Mutating a minibinder against the lipoprotein VirB7

The target is the type IV secretion system putative lipoprotein VirB7: MKKIIFVAFIALIAAGCQQNNGTTDYKAVRDEVMKFHDVVMGDHSTLVNNQMKLDTLMKDIKGLKTKFPEMDTLKEKQAMLILVNDLSKTEDLMNDWMHKFEPDVTGKSNEVAVQYFKEEKKKIELIDSLYKQEIKLSDDYLGKFKK

The starting minibinder is: DRRRRRRRERRLFFAAFFIYLRYGLDLPLDDLRRIRRIARDEEDARRRLREEIERRGGEPDEDDLRIILALLRRAA

The two are predicted to dock like this:
Amino acid sequence: MKKIIFVAFIALIAAGCQQNNGTTDYKAVRDEVMKFHDVVMGDHSTLVNNQMKLDTLMKDIKGLKTKFPEMDTLKEKQAMLILVNDLSKTEDLMNDWMHKFEPDVTGKSNEVAVQYFKEEKKKIELIDSLYKQEIKLSDDYLGKFKK
Amino acid sequence: DRRRRRRRERRLFFAAFFIYLRYGLDLPLDDLRRIRRIARDEEDARRRLREEIERRGGEPDEDDLRIILALLRRAA
Repeated sequence: MKKIIFVAFIALIAAGCQQNNGTTDYKAVRDEVMKFHDVVMGDHSTLVNNQMKLDTLMKDIKGLKTKFPEMDTLKEKQAMLILVNDLSKTEDLMNDWMHKFEPDVTGKSNEVAVQYFKEEKKKIELIDSLYKQEIKLSDDYLGKFKK
Repeated sequence: DRRRRRRRERRLFFAAFFIYLRYGLDLPLDDLRRIRRIARDEEDARRRLREEIERRGGEPDEDDLRIILALLRRAA
């Protein structure tokens, strides 16, 4: 009885110490992934709004030319098309990532889950940086036509 | 056009996925479509969304609701 209780108590302490001594808990890495997801979701409306603003300008390029008579219509239409395409590719990457991302790791070891969420963190970090980049590029471009 | 409709449906999926990530709830897309369609203003949409999540056992905070509502908001 004393021997069994002593062994069980040591096993509990060792498990706790292992987690506290730098064994990465997968939940911590998952939380980091979810923080990046939240940031991207907060930016998503701006990305879509910029797509729509560019679409509107392209649809009425003659109206824009009236306001900015010195603009090269062909050059600016090409620039707008490139920006819309790049915003859309960025959105597609996020959509594809969200369809594939599996936050439920029931039945997997902590080590397998940690590696999974570390890999997913790299992906969402890239997507976050692309959102920021394409929003900035499109914001800067759209700023050319504010009077 | 078809791109605008696709973008609106994608935002609906993003909202549903946020709810799944945050609360573990599989909220039907039709329920989110209905909220977006019938809400009179942002406050009404917030109330309806909170009630639907709470009915299913979630406890949404205001930051969560703000993100979800931004995703559900129709483009101008």

Every structure here is computed, and every verdict on binding comes from prediction rather than measurement.

Do the binder mutations Phe13→Leu and Tyr20→Leu disrupt association with the target? Yes, severely, according to the prediction. On the binder's first helix, Phe13 lies against target Met98 and His99, and Tyr20 against target Pro103. The mutant cannot be placed reliably, perhaps because leucine lacks their broad ring faces. The starting design remains the baseline.

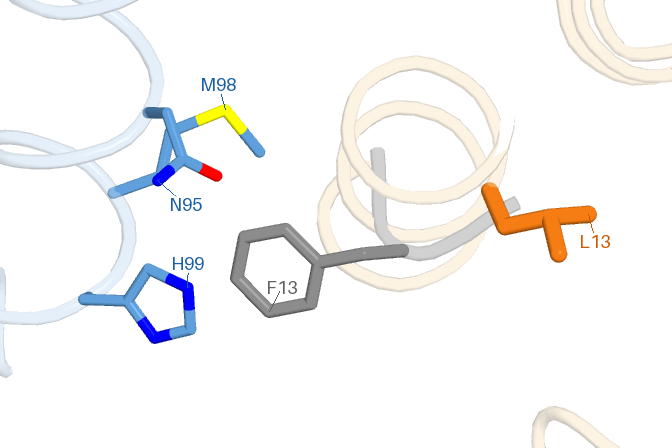
Phe13→Leu near target Asn95, Met98 and His99, overlaid on the earlier pose, with the old side chain gray, the new one orange and target residues blue. Each close-up shows one of several predicted models, with close polar atoms joined by dashes; the text counts only contacts that most of the models share.

Are Leu21→Ile and Arg22→Asn tolerated without loss of affinity? No, predicted affinity falls sharply. Leu21 nestles against target His37, Phe101 and Pro103, while Arg22 forms a salt bridge with target Asp38. No dependable pose emerges. Isoleucine branches closer to the backbone and asparagine has no charge, so either could be responsible.

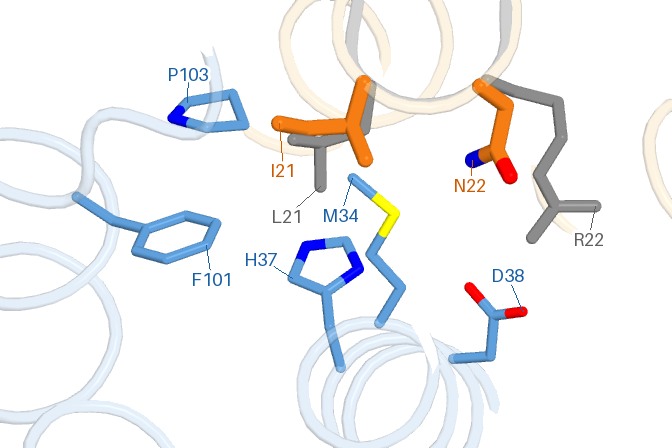
Leu21→Ile and Arg22→Asn overlaid on the earlier pose, near target His37, Asp38, Phe101 and Pro103.

What would you predict for complex formation with Arg10→Gln and Arg74→Ala? It is predicted to be strongly favoured. Gln10 keeps the contact with target Asn95 but gives up salt bridges to target Glu91 and Asp92. Binder Arg7 leaves target Asp55 to engage Glu91 and Ser88. On the fourth helix, Ala74 touches target Val48, where arginine had no lasting partner. A small side chain may let that helix settle, though neither mutation can be credited alone. This mutant becomes the baseline.

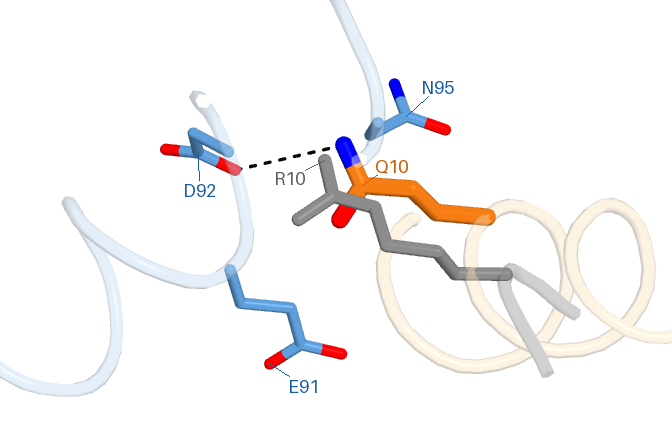
Arg10→Gln beside target Glu91, Asp92 and Asn95.

How do Phe14→Leu and Leu21→Phe affect the thermodynamic favourability of binding? It goes down steeply in the model. Phe14 sits centrally, among target Met41, His44, Met94, Asn95 and Met98, and flexible methionines mould well around an aromatic ring. Leucine may underfill that space, while phenylalanine may crowd position 21. With the mutant's placement uncertain, these remain inferences.

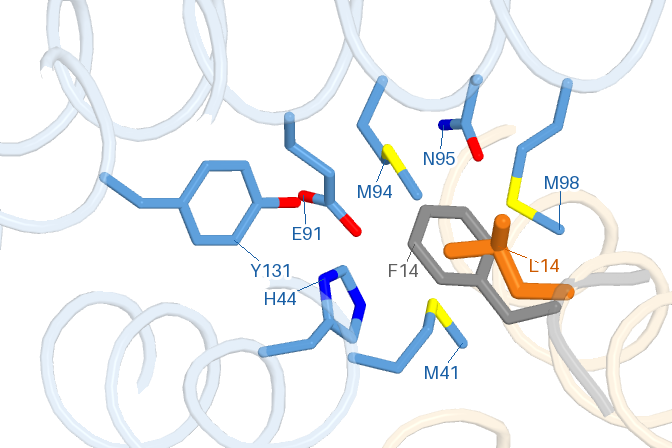
Phe14→Leu among target Met41, His44, Met94, Asn95 and Met98.

It is a basic question, but what do Phe13→Glu and Phe18→Glu do to affinity? They are predicted to reduce it greatly. Glu13 hydrogen-bonds to target Asn95 and His99 but loses the ring's contact with Met98. Glu18 gives up target Met41 and brings negative charge close to target Asp38. The hydrogen bonds apparently cannot repay the lost nonpolar contact and the repulsion.

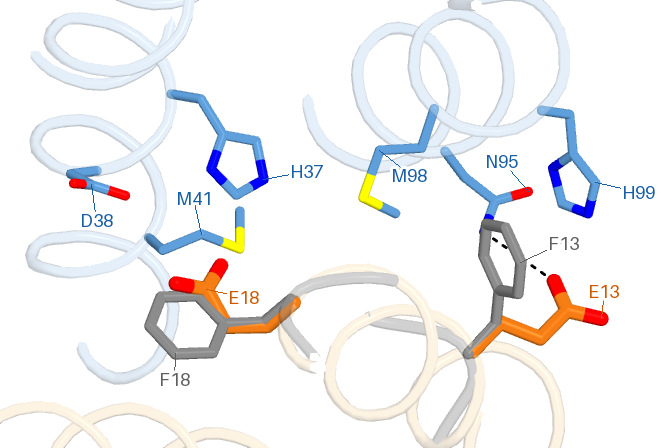
Phe13→Glu and Phe18→Glu with target Asp38, Met41, Asn95, Met98 and His99.

Do Phe14→Gly and Phe17→Met disrupt association? Yes, the prediction is far poorer, with no trustworthy pose. Glycine removes the central ring and tends to destabilise helices. Methionine stays hydrophobic but lacks the flat face that Phe17 offers to target His37, Met98 and Phe101.

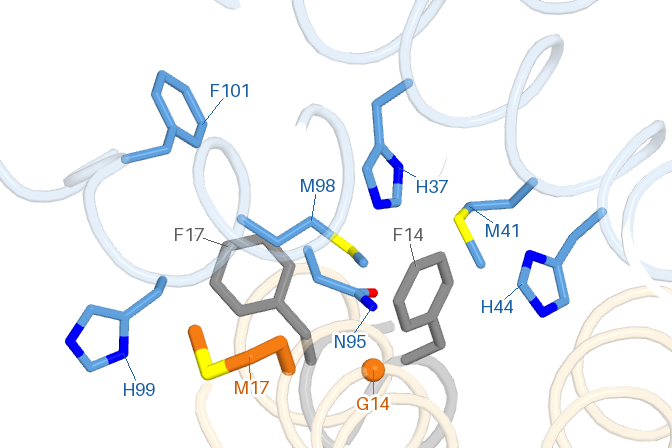
Phe14→Gly and Phe17→Met with target His37, Met41, His44, Met98 and Phe101.

Can the binder take Glu59→Asp and Ala74→Trp without losing affinity? No, a large loss is predicted. Position 59 lies in a loop and has no lasting target contact in either form. Trp74 keeps target Val48, adds Asn49 and Met52, and hydrogen-bonds to Ser45. These extra contacts do not explain the loss; possibly the bulky ring keeps the fourth helix from seating well.

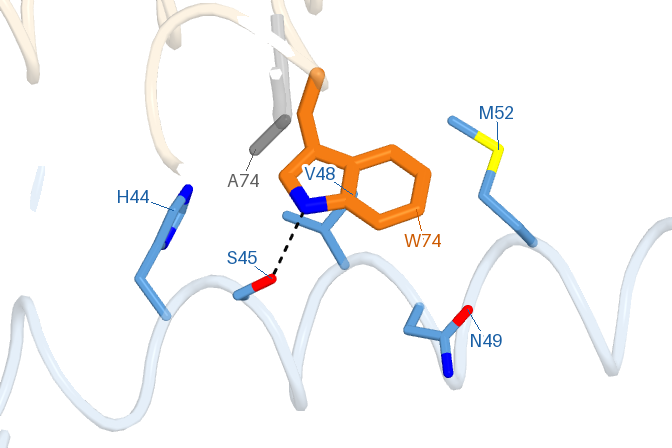
Ala74→Trp beside target Ser45, Val48, Asn49 and Met52.

What should we expect for complex formation with Arg22→Lys and Asp61→Thr? It is predicted to be favoured. Lys22 preserves the salt bridge to target Asp38, and loop position 61 stays clear of the target. Elsewhere, binder Phe18 gains contact with target Asp38, Ile67 with target Met41, and Ala74 with target Ser45. That suggests a snugger fit, though which mutation produces it is unclear. Both join the baseline.

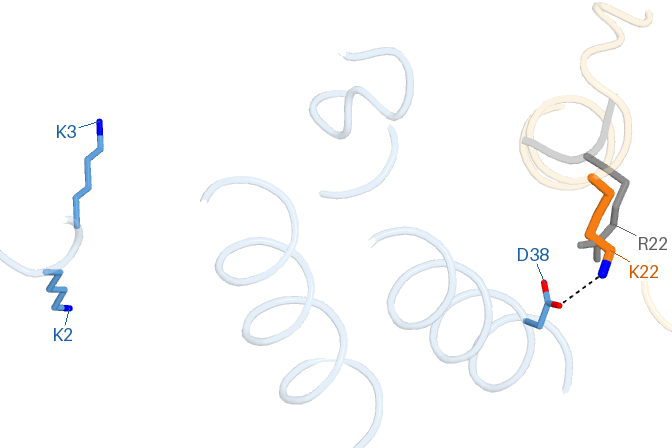
Arg22→Lys with target Lys2, Lys3 and Asp38.

What happens to the favourability of binding with Arg2→Glu and Arg8→Lys? It is essentially unaffected in the prediction. Neither of these first-helix positions holds on to the target before or after, which probably explains why even a charge reversal passes. The baseline stays as it is.

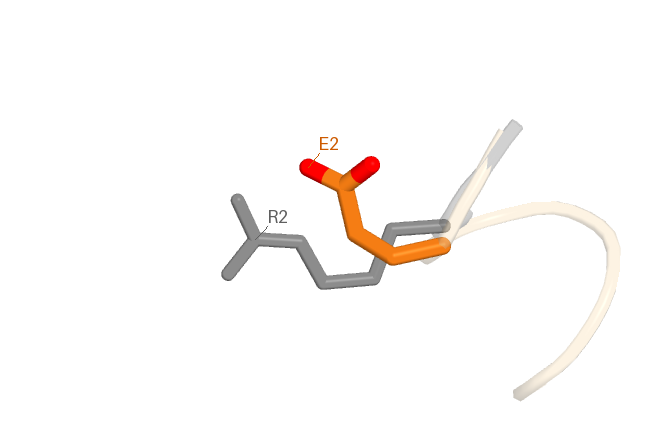
Arg2→Glu, with no target residue close enough to draw.

Put simply, what do Leu21→Tyr and Ala74→Trp do to affinity? They lower predicted affinity drastically. Leu21 fits among target Met34, His37, Phe101 and Pro103, and Ala74 against target Ser45 and Val48. Large rings may overfill both sites, but the model finds no convincing arrangement in which to check.

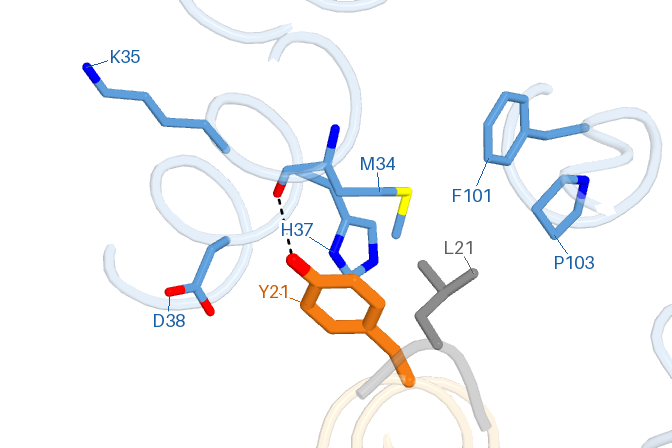
Leu21→Tyr near target Met34, His37, Phe101 and Pro103.

Do Arg2→Glu and Gly58→Ala disrupt association? No, predicted association is about the same. Neither position 2 nor loop position 58 engages the target in either form. Binder Ala74 loses touch with target Ser45, apparently at little cost. Neither mutation is carried forward.

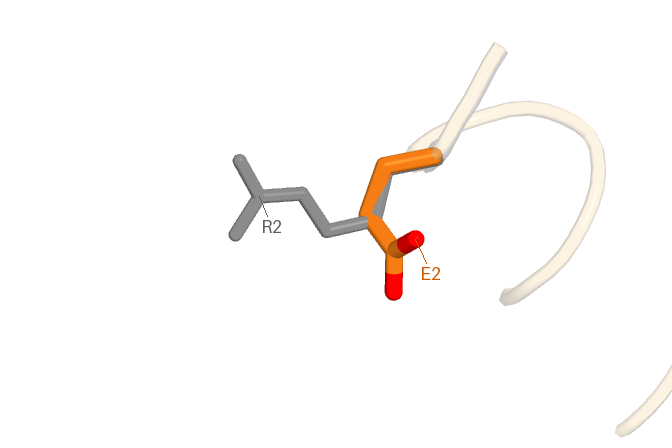
Arg2→Glu, shown without any target residues because none lies nearby.

Are Tyr20→Asn and Leu21→Met tolerated? No, much of the predicted affinity is lost. Asn20 no longer reaches target Pro103. Met21 retains target Met34 and Pro103 but lets go of His37 and Phe101, and binder Ala74 slips from target Ser45. Since isoleucine, phenylalanine, tyrosine and methionine all appear in poorer mutants, leucine's shape may matter at position 21, although each came with another mutation.

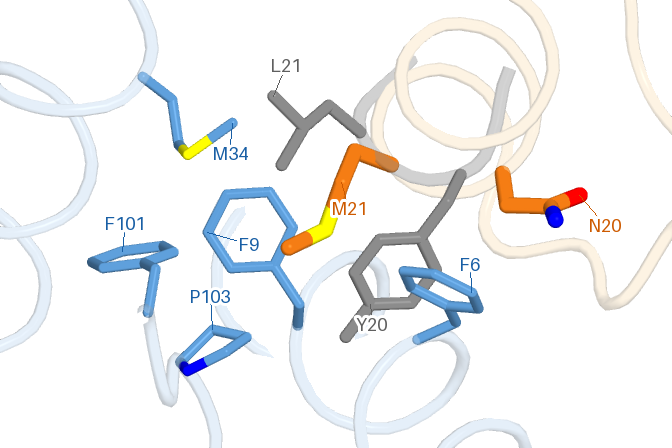
Tyr20→Asn and Leu21→Met near target Met34, Phe101 and Pro103, with the old binder overlaid on the new pose.

How would you expect complex formation to respond to Phe13→Leu and Lys22→Ile? It is predicted to be heavily disfavoured, and the pose is unresolved. The ring against target Met98 and His99 is gone, as is the charge that pairs with target Asp38. Both losses echo earlier mutants, and either could account for the result.

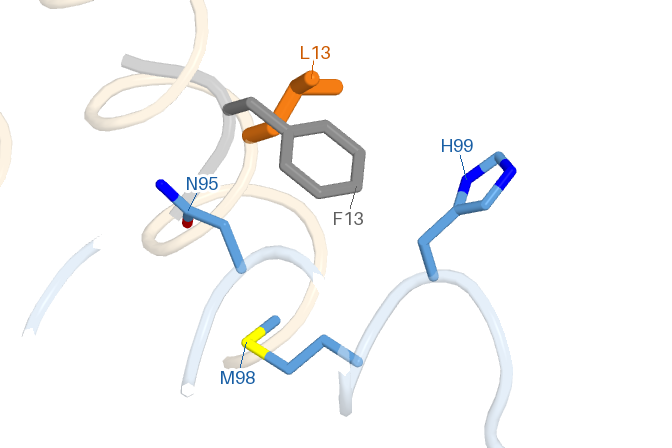
Phe13→Leu beside target Asn95, Met98 and His99.

Where does the favourability of binding go with Phe14→Trp and Leu71→Ala? Far down, by the prediction. Trp14 keeps the phenylalanine's neighbours, adds target Glu91 and Tyr131, and hydrogen-bonds to Asn95. Ala71, however, only grazes target Met41, whereas leucine rested against Met41 and His44. Binder Arg11, Phe18 and Ala74 also lose contacts. The larger ring may wedge the surfaces apart, or the missing leucine may leave a gap.

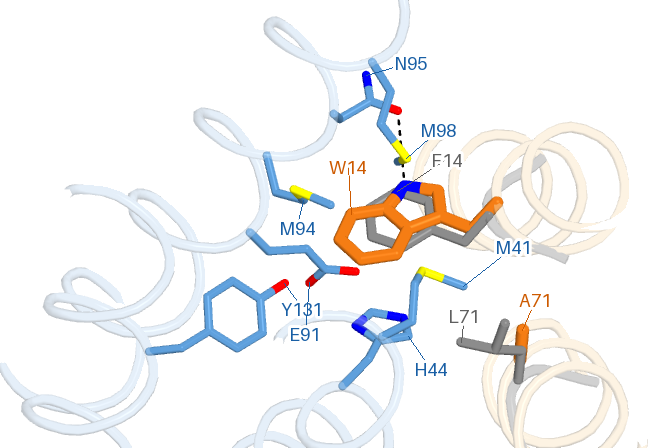
Phe14→Trp and Leu71→Ala with target Met41, His44, Glu91, Asn95 and Tyr131.

In plain terms, what do Arg7→His and Ala74→Tyr do to affinity? A large reduction is predicted. His7 hydrogen-bonds to target Ser88 and Asp92 but lacks arginine's salt bridges to Glu91 and Asp92, and a new bridge from binder Arg6 to Asp92 does not rescue the mutant. Tyr74 trades target Ser45 for Met52 and a hydrogen bond to Asn49. Weaker charge pairing and renewed bulk at position 74 are both plausible causes.

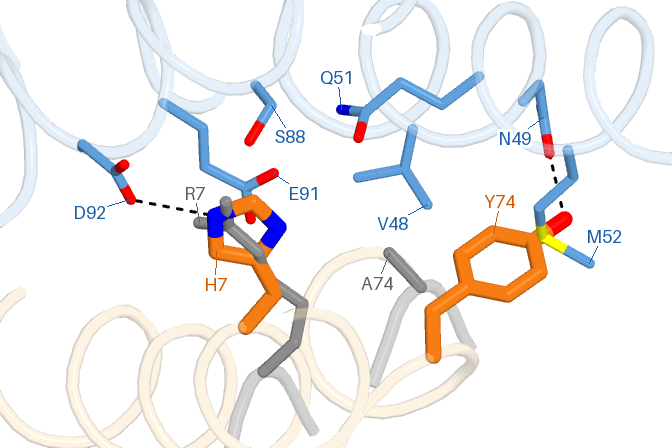
Arg7→His and Ala74→Tyr with target Val48, Asn49, Met52, Ser88, Glu91 and Asp92.

Do Phe14→Ala and Leu71→Phe disrupt association? Yes, predicted association is greatly weakened. Ala14 retains only target Met98. Phe71 touches target Met41 and His44 much as leucine did, so it seems not to fill the vacancy. Binder Arg11, Phe18 and Ala74 again lose contacts, while Gln10 and Ile67 gain some.

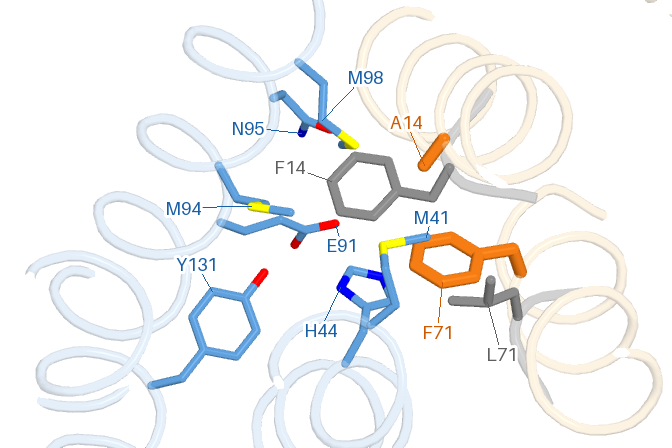
Phe14→Ala and Leu71→Phe with target Met41, His44, Met94, Asn95 and Met98.

The best design carries Arg10→Gln, Arg22→Lys, Asp61→Thr and Arg74→Ala, and is predicted to bind far better than the start, with a confidently modelled interface: DRRRRRRREQRLFFAAFFIYLKYGLDLPLDDLRRIRRIARDEEDARRRLREEIERRGGEPTEDDLRIILALLRAAA

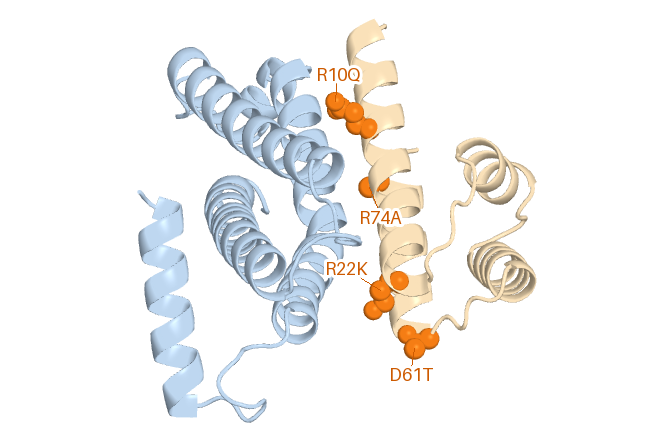
The whole final complex, with the target pale blue, the binder pale orange and the side chains that differ from the start as orange spheres.

So what does this target want? The predictions favour a hydrophobic stripe on the binder's first helix: Phe14 among target Met41, His44, Met94 and Met98, flanked by Phe13, Phe17 and Phe18, with Tyr20 and Leu21 at the target loop bearing Pro103. They favour positive charges at either end, with Arg7 and Arg11 facing target Glu91 and Lys22 facing target Asp38, while neutral Gln10 suffices beside target Asn95. On the fourth helix they favour Ile67 and Leu71 against target Met41, and a small residue at 74 against target Val48.

Because mutations came in pairs, these preferences are inferred. The predictions argue against removing the stripe's rings, resizing positions 14 or 21, putting negative charge near target Asp38, or adding bulk at 74, even when a substitution brings more contacts.